Nanobody mutations against the chaperone NapD

The target was the chaperone NapD from an unclassified Thalassotalea: MSETQEYHIASFISQIDVSQKDAAMQSIADTPGAEIHASNEQGKVVFTLEADNQGVIGQRADQLKLAPGMLTLAPVYHQYIEE

The starting nanobody, numbered sequentially along its chain, was: QVQLQESGGGLVMTGGSLRLSCAVSGRIDRNWNFAWFRQAPGKEREFVSGMFLLADLTYSADSVKDRFTISRDKTKNTVYLQMNSLKPEDTAVYYCAARNDPIPKGPTSPSSYDYWGQGTQVTVSS

The two are predicted to dock like this:
């Protein structure tokens, strides 16, 4: 068993299609390690993804890019901590 | 490091409008976030409206989202809260808050903000 792990957190800005807002927001909320921090009526969303490696964050972000109502998704910050 | 000073509070009739100002002194980059909080007597400080400069995003608590608008004048380095259709329930001390954090967790929690003004009283009468 490995006891060494990394902790990764990345923040994202997305624009969603407001006519599909519920579906897009639910897709983010259902993503493991995701947390929505703010959104507005124009469909801008700020959220984070947390995981124990960068590859998982990238995979989940790539899946969210394809979610119904997700128009754009861009990373804006990434941080990691080794233990 | 910044300093924040609120102004524009006062007594206003139900249905009236008021604009609060928060003068910001210090250097501001795109990682800064601003928010307005309020505290009524006997209540905890609660979130009203906030903005993320990096995302060009403003957001408000559900109870005020159709009546209050946060904005910023970059040239005056001032953050505003436009309050319309005021109700007696809006009576509170209003605080401007700020933080510099590229990881935007807890944007509606007072504990997430490091810089605070002294507050300005808003009283809404019938």

All structures and binding effects described here were computed, and nothing was measured.

Round 1 tried Pro104→Asn in the binder's CDR3, and predicted affinity fell. The proline had rested against target residues His37, Val46 and Thr48, whereas the variant could not be placed reliably on NapD. A polar amide probably suited this partly hydrophobic strand surface poorly.

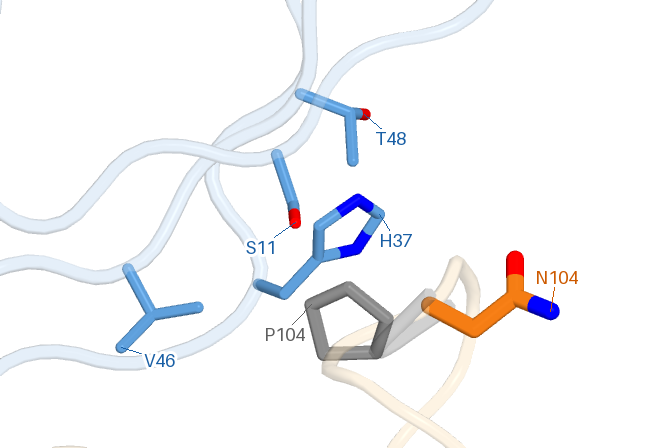
Pro104→Asn overlaid on the earlier pose, with the old side chain gray, the new one orange, and target Ser11, His37, Val46 and Thr48 blue. Dashes in these pictures mark polar contacts in a single prediction; the text counts only contacts that most of the models share.

Round 2, Thr58→Val in CDR2, left predicted affinity about the same and was not kept. Both residues only grazed the target's Asn40, so the threonine hydroxyl appeared to contribute little.

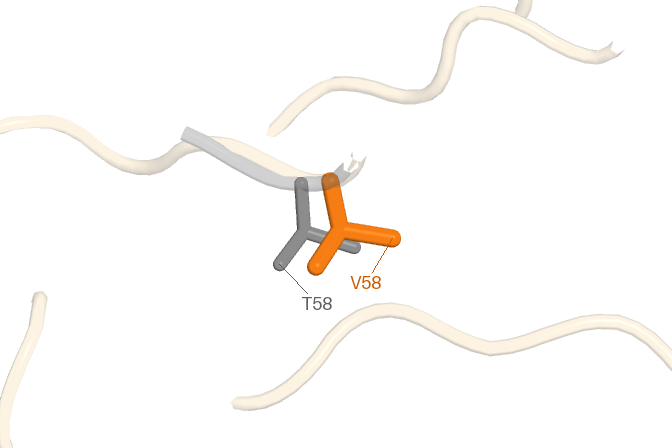
Thr58→Val, with no target residue near enough to draw.

With Pro104→Phe in round 3, the nanobody was predicted to bind better. The phenylalanine kept target His37 and Val46, gave up Thr48, and reached Ser11, Ile13 and Val76. Its broad ring probably covered more of the nonpolar surface across these strands. This variant became the working design.

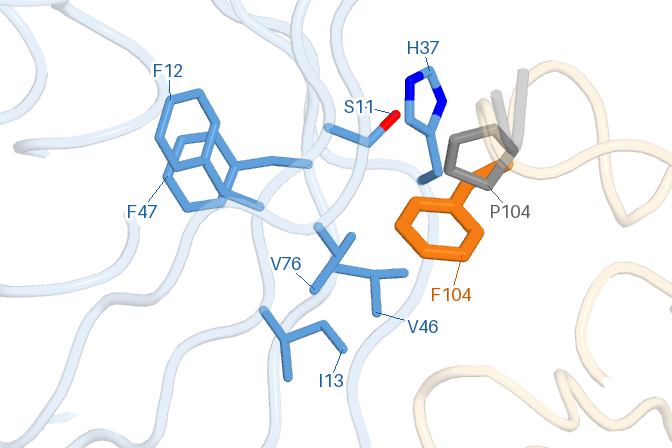
Pro104→Phe among target Ser11, Phe12, Ile13, His37, Val46, Phe47 and Val76.

Round 4 combined Pro102→Glu + Ile103→Val in CDR3, and predicted affinity dropped. Pro102 had made a backbone hydrogen bond to target Ser11 and leaned on Tyr77, while glutamate merely brushed Ser11 and Val76. The shorter Val103 held target Ile9 but lost Tyr77, and the binder's Phe104 lost target His37. Either mutation could have been responsible.

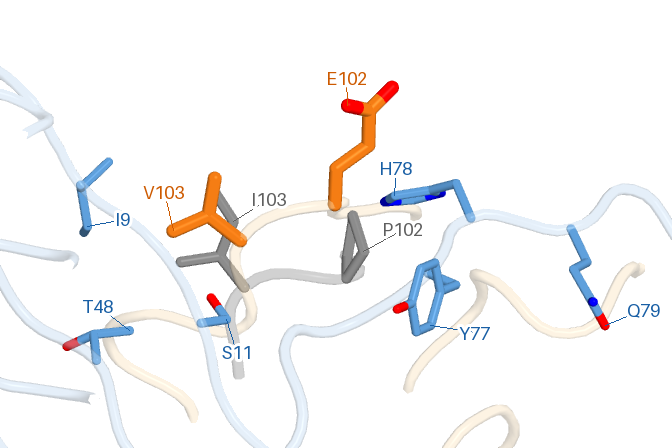
Pro102→Glu + Ile103→Val with target Ile9, Ser11, Thr48, Tyr77, His78 and Gln79.

In round 5, Leu57→Ile + Phe104→Val was predicted to bind worse. In CDR2, Ile57 added target Ile13 and Val46 to the leucine's contact with Lys44, but Val104 retained only Val46 of the ring's partners. Elsewhere, binder Thr58 gained a backbone hydrogen bond to target Asn40, binder Ile103 reached target Gln79, and binder Ala55 lost its backbone bond to target Lys44. Removing the ring was a plausible cause, though the mutations were not separated.

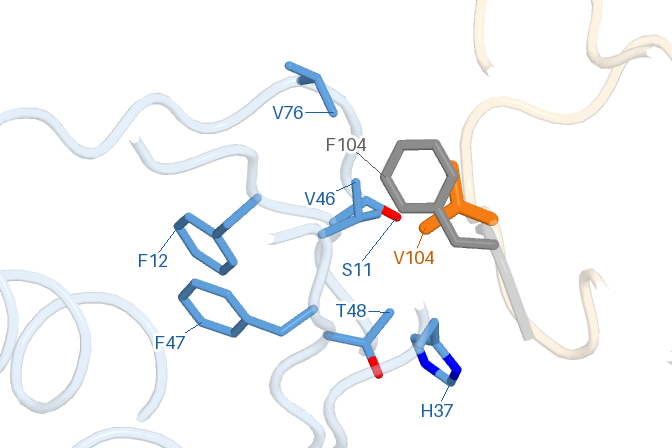
Phe104→Val with target Ser11, Phe12, His37, Val46, Phe47, Thr48 and Val76.

Round 6 paired Trp32→Phe + Pro102→Val, and predicted affinity rose. Position 32, in CDR1, had no lasting target contact with either side chain. Val102 preserved the backbone bond to target Ser11 and the contact with Tyr77, and added Val76. The binder's Leu57 also gained target Val46, and its Thr58 formed a backbone bond to target Asn40. This round alone could not divide the credit, and both mutations entered the working design.

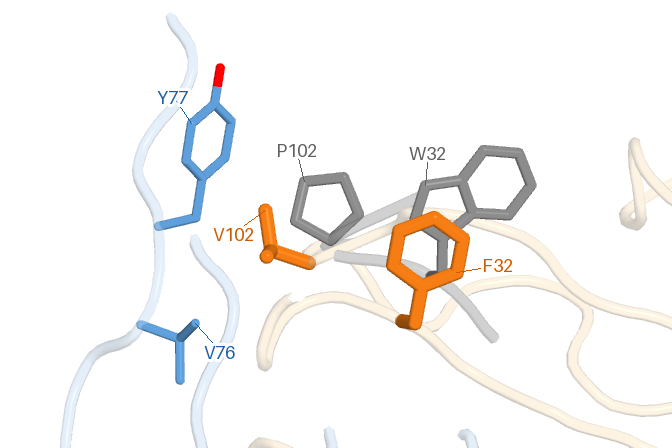
Trp32→Phe + Pro102→Val with target Val76 and Tyr77.

Pro107→Leu, in round 7, made predicted affinity fall sharply. This CDR3 proline had lain against target His37, and the variant had no dependable bound arrangement. The rigid proline ring may have helped shape the loop.

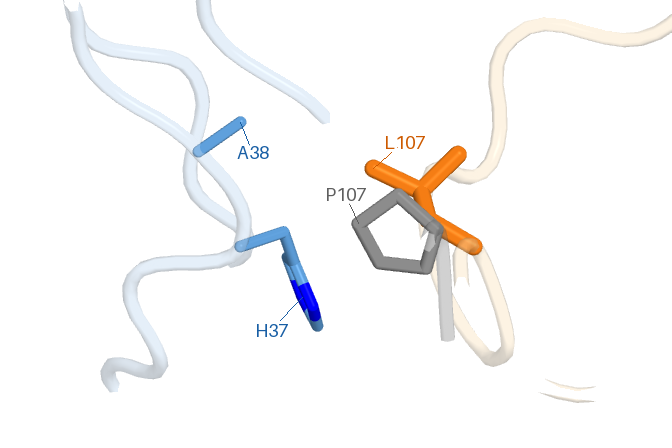
Pro107→Leu beside target His37 and Ala38.

Round 8 tested Asp101→Ala in CDR3, which was predicted to bind worse. Neither residue touched NapD consistently, yet binder Leu57, Thr58 and Val102 lost their respective contacts with target Val46, Asn40 and Val76. The aspartate may therefore have supported the binding loops indirectly.

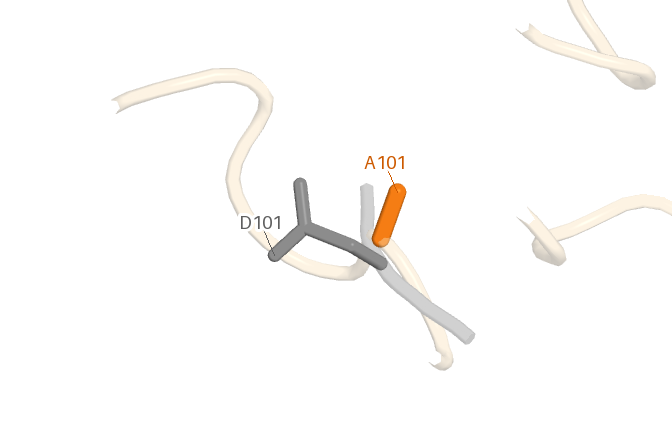
Asp101→Ala, with no target residue within drawing range.

In round 9, Val102→Pro lowered predicted affinity. The restored proline kept target Ser11 and Tyr77 but missed Val76, and the CDR2 contacts gained in round 6 disappeared. Because the binder's Phe32 stayed in place, this comparison isolated a benefit from valine, perhaps through its branched nonpolar side chain or its less constrained backbone.

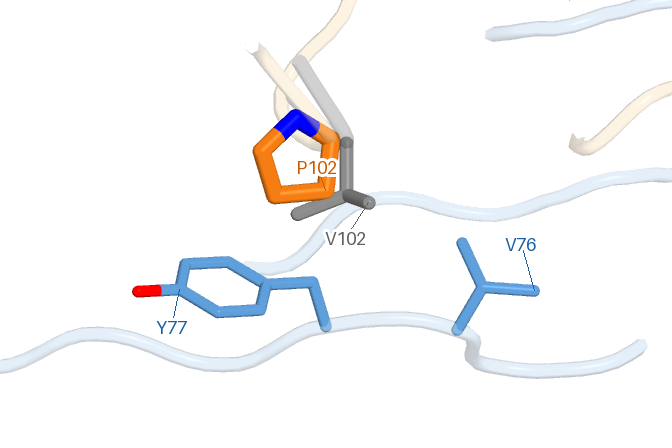
Val102→Pro beside target Val76 and Tyr77.

Round 10 introduced Pro107→Met, and the variant was predicted to bind far worse. Where proline had met target His37, methionine left the complex too uncertain to assign contacts. A flexible hydrophobic chain apparently could not stand in for the ring.

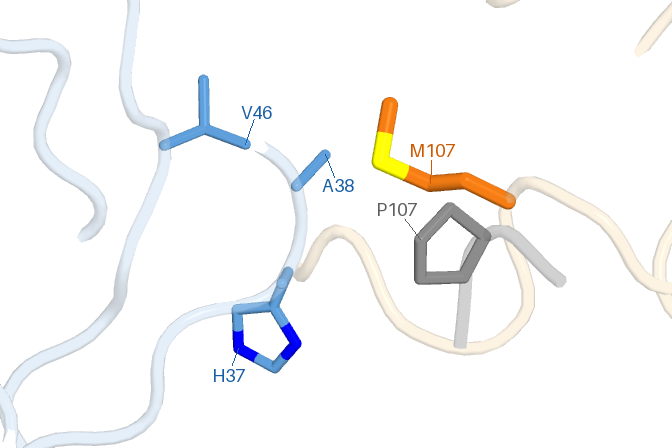
Pro107→Met with target His37, Ala38 and Val46.

After Phe104→Asn in round 11, predicted affinity fell steeply. The phenylalanine had spanned target Ser11, Ile13, His37, Val46 and Val76, and no convincing binding mode emerged with asparagine. As in round 1, a small polar side chain seemed a poor match for this patch.

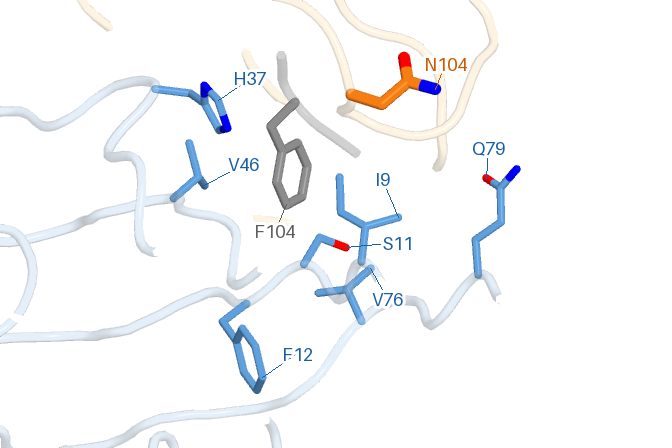
Phe104→Asn overlaid on the earlier pose, with target Ile9, Ser11, Phe12, His37, Val46, Val76 and Gln79.

Leu57→Glu, in round 12, was predicted to bind much worse. The leucine had nestled against target Ala38, Lys44, Val45 and Val46, while the variant's position on NapD was uncertain. Burying a carboxylate among mostly nonpolar groups probably cost more than the nearby lysine could repay.

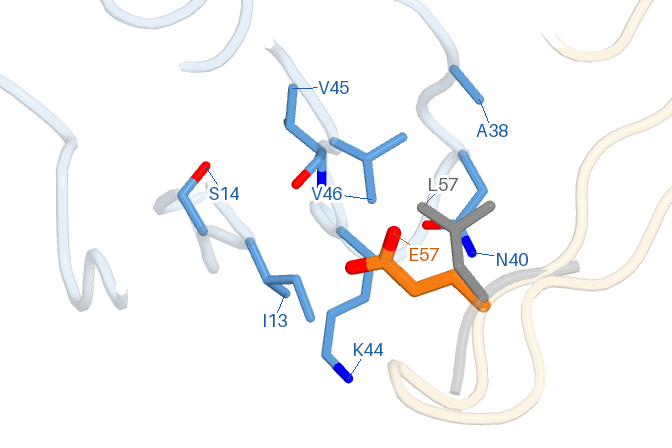
Leu57→Glu overlaid on the earlier pose, with target Ile13, Ser14, Ala38, Asn40, Lys44, Val45 and Val46.

Round 13 tried Phe52→Ile in CDR2, and predicted affinity rose. Phenylalanine had touched target Ala38 and Val46, whereas isoleucine touched only Val46, so the contacts did not explain the gain. The smaller side chain may have fitted more easily among its neighbors. Ile52 joined the working design.

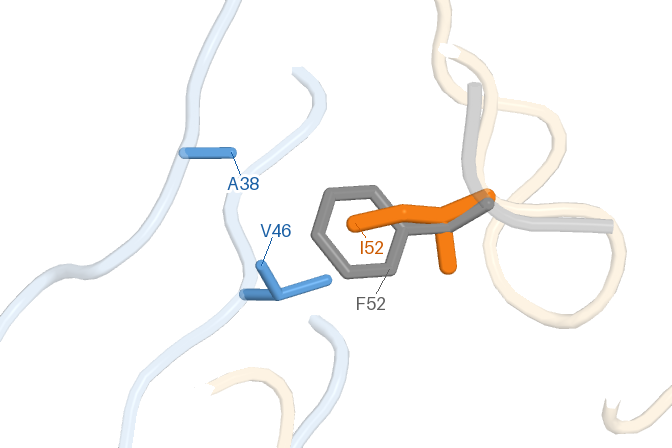
Phe52→Ile beside target Ala38 and Val46.

With Asp101→Ala + Val102→Pro in round 14, predicted affinity fell by a large margin. Position 101 still made no stable target contact, and position 102 lost target Val76. Binder Ile52, Leu57 and Thr58 lost target Val46, Val45 and Asn40, respectively. A backbone bond from binder Ala55 to target Lys44 and a contact from binder Leu57 to target Asn40 appeared, but evidently did not compensate.

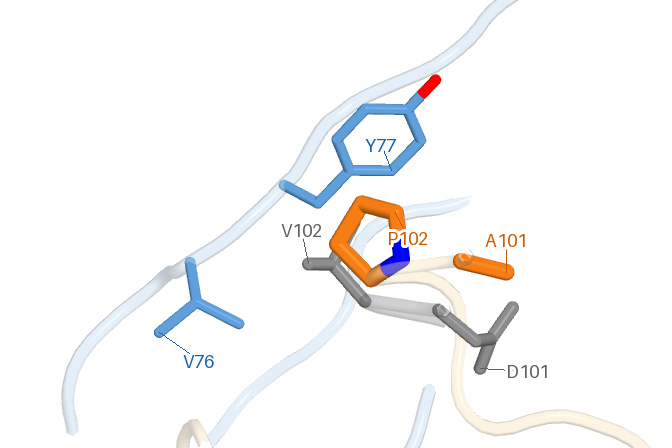
Asp101→Ala + Val102→Pro with target Val76 and Tyr77.

Round 15 applied Asp101→Ala alone, and the nanobody was predicted to bind far worse. Although neither side chain engaged NapD steadily, CDR2 lost the same contacts with target Val46, Val45 and Asn40 as in round 14. This strengthened the case for an indirect structural role, with a larger penalty now that the binder carried Ile52.

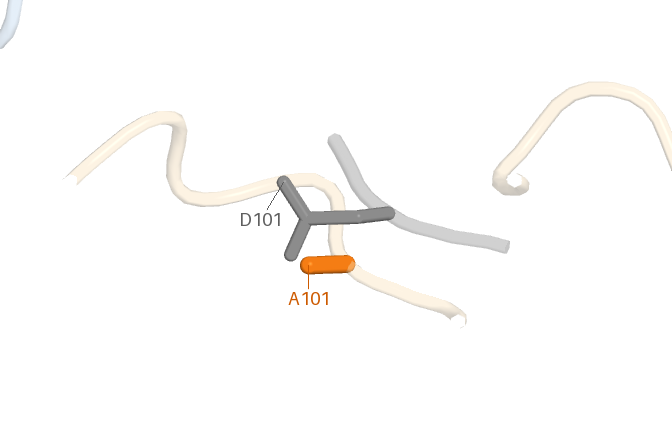
Asp101→Ala, with no target residue close enough to show.

Round 16 applied Val102→Pro alone, and predicted affinity fell. Proline again held target Ser11 and Tyr77 without reaching Val76. Binder Ala55 regained its bond to target Lys44, but binder Ile52 and Phe104 lost target Val46 and Ile13, respectively. Valine thus seemed to help both loops settle onto the surface.

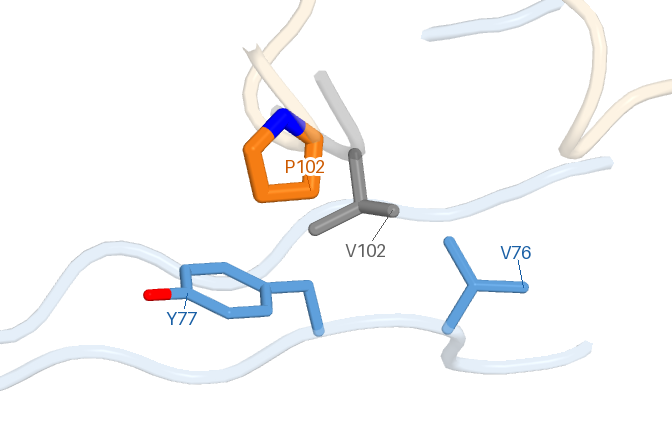
Val102→Pro next to target Val76 and Tyr77.

In round 17, Val102→Pro + Pro107→Leu was predicted to bind worse. Position 102 lost target Val76, while Leu107 maintained the contact with target His37. Binder Ala55 and Phe104 gained backbone bonds to target Lys44 and His37, and binder Lys105 gained a salt bridge to target Glu35, but CDR2 lost target Val45 and Asn40. The decline was milder than in round 7, for unclear reasons, and showed that a modelled complex could form without proline at 107.

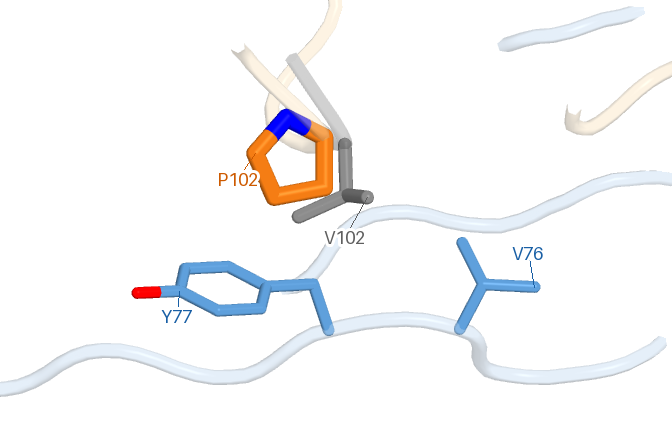
Val102→Pro shown with target Val76 and Tyr77.

Round 18 tested Lys105→Tyr in CDR3, and predicted affinity fell. The lysine had lain along target Ile9 and His37 and formed a salt bridge with Glu50. Tyrosine kept only His37, and binder Ile103 also lost target Ile9. Lysine probably suited this site because it offered both a nonpolar stem and a positive tip.

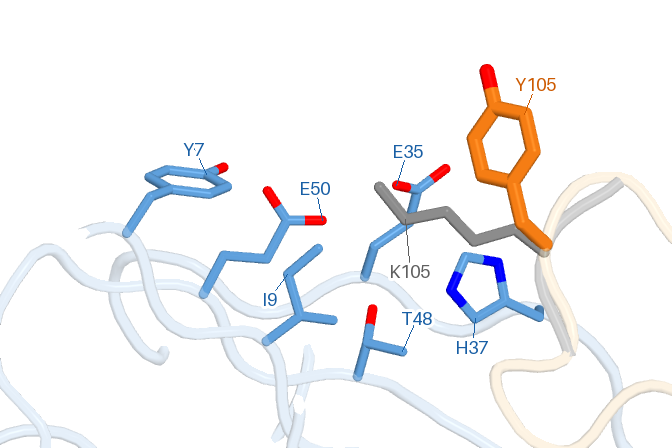
Lys105→Tyr with target Tyr7, Ile9, Glu35, His37, Thr48 and Glu50.

The best design overall was the working design from round 13, carrying Trp32→Phe + Phe52→Ile + Pro102→Val + Pro104→Phe. It was predicted to bind far better than the starting nanobody, and its interface was modelled with confidence.

Its sequence was: QVQLQESGGGLVMTGGSLRLSCAVSGRIDRNFNFAWFRQAPGKEREFVSGMILLADLTYSADSVKDRFTISRDKTKNTVYLQMNSLKPEDTAVYYCAARNDVIFKGPTSPSSYDYWGQGTQVTVSS

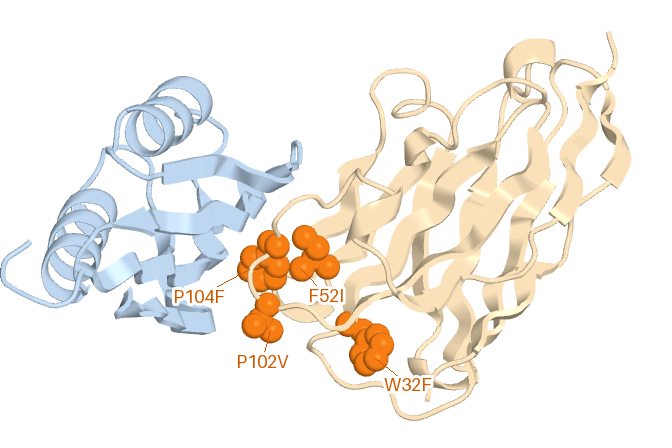
The final complex, with the target pale blue, the binder pale orange and the mutated side chains as orange spheres.

Overall, the predictions favored a binder that covered NapD's strands with mostly nonpolar side chains from CDR3 and CDR2. In CDR3, this meant an aromatic ring at 104 over target Ile13, His37, Val46 and Val76, and valine at 102 against target Val76 and Tyr77, with its backbone bonded to Ser11. Alongside them, binder Ile103 covered target Ile9 and Tyr77, and the positive Lys105 paired with target Glu50. In CDR2, the predictions favored isoleucine over phenylalanine at 52 and an uncharged leucine at 57, both against target Val46. Position 58 bonded to target Asn40 through the backbone and had tolerated valine in the starting design.

The changes to avoid, by the same predictions, were small or polar residues at binder position 104, a negative charge at 57, proline at 102, tyrosine in place of Lys105, and flexible hydrophobic chains in place of Pro107. They also favored keeping the binder's Asp101, even though it made no lasting contact with the target.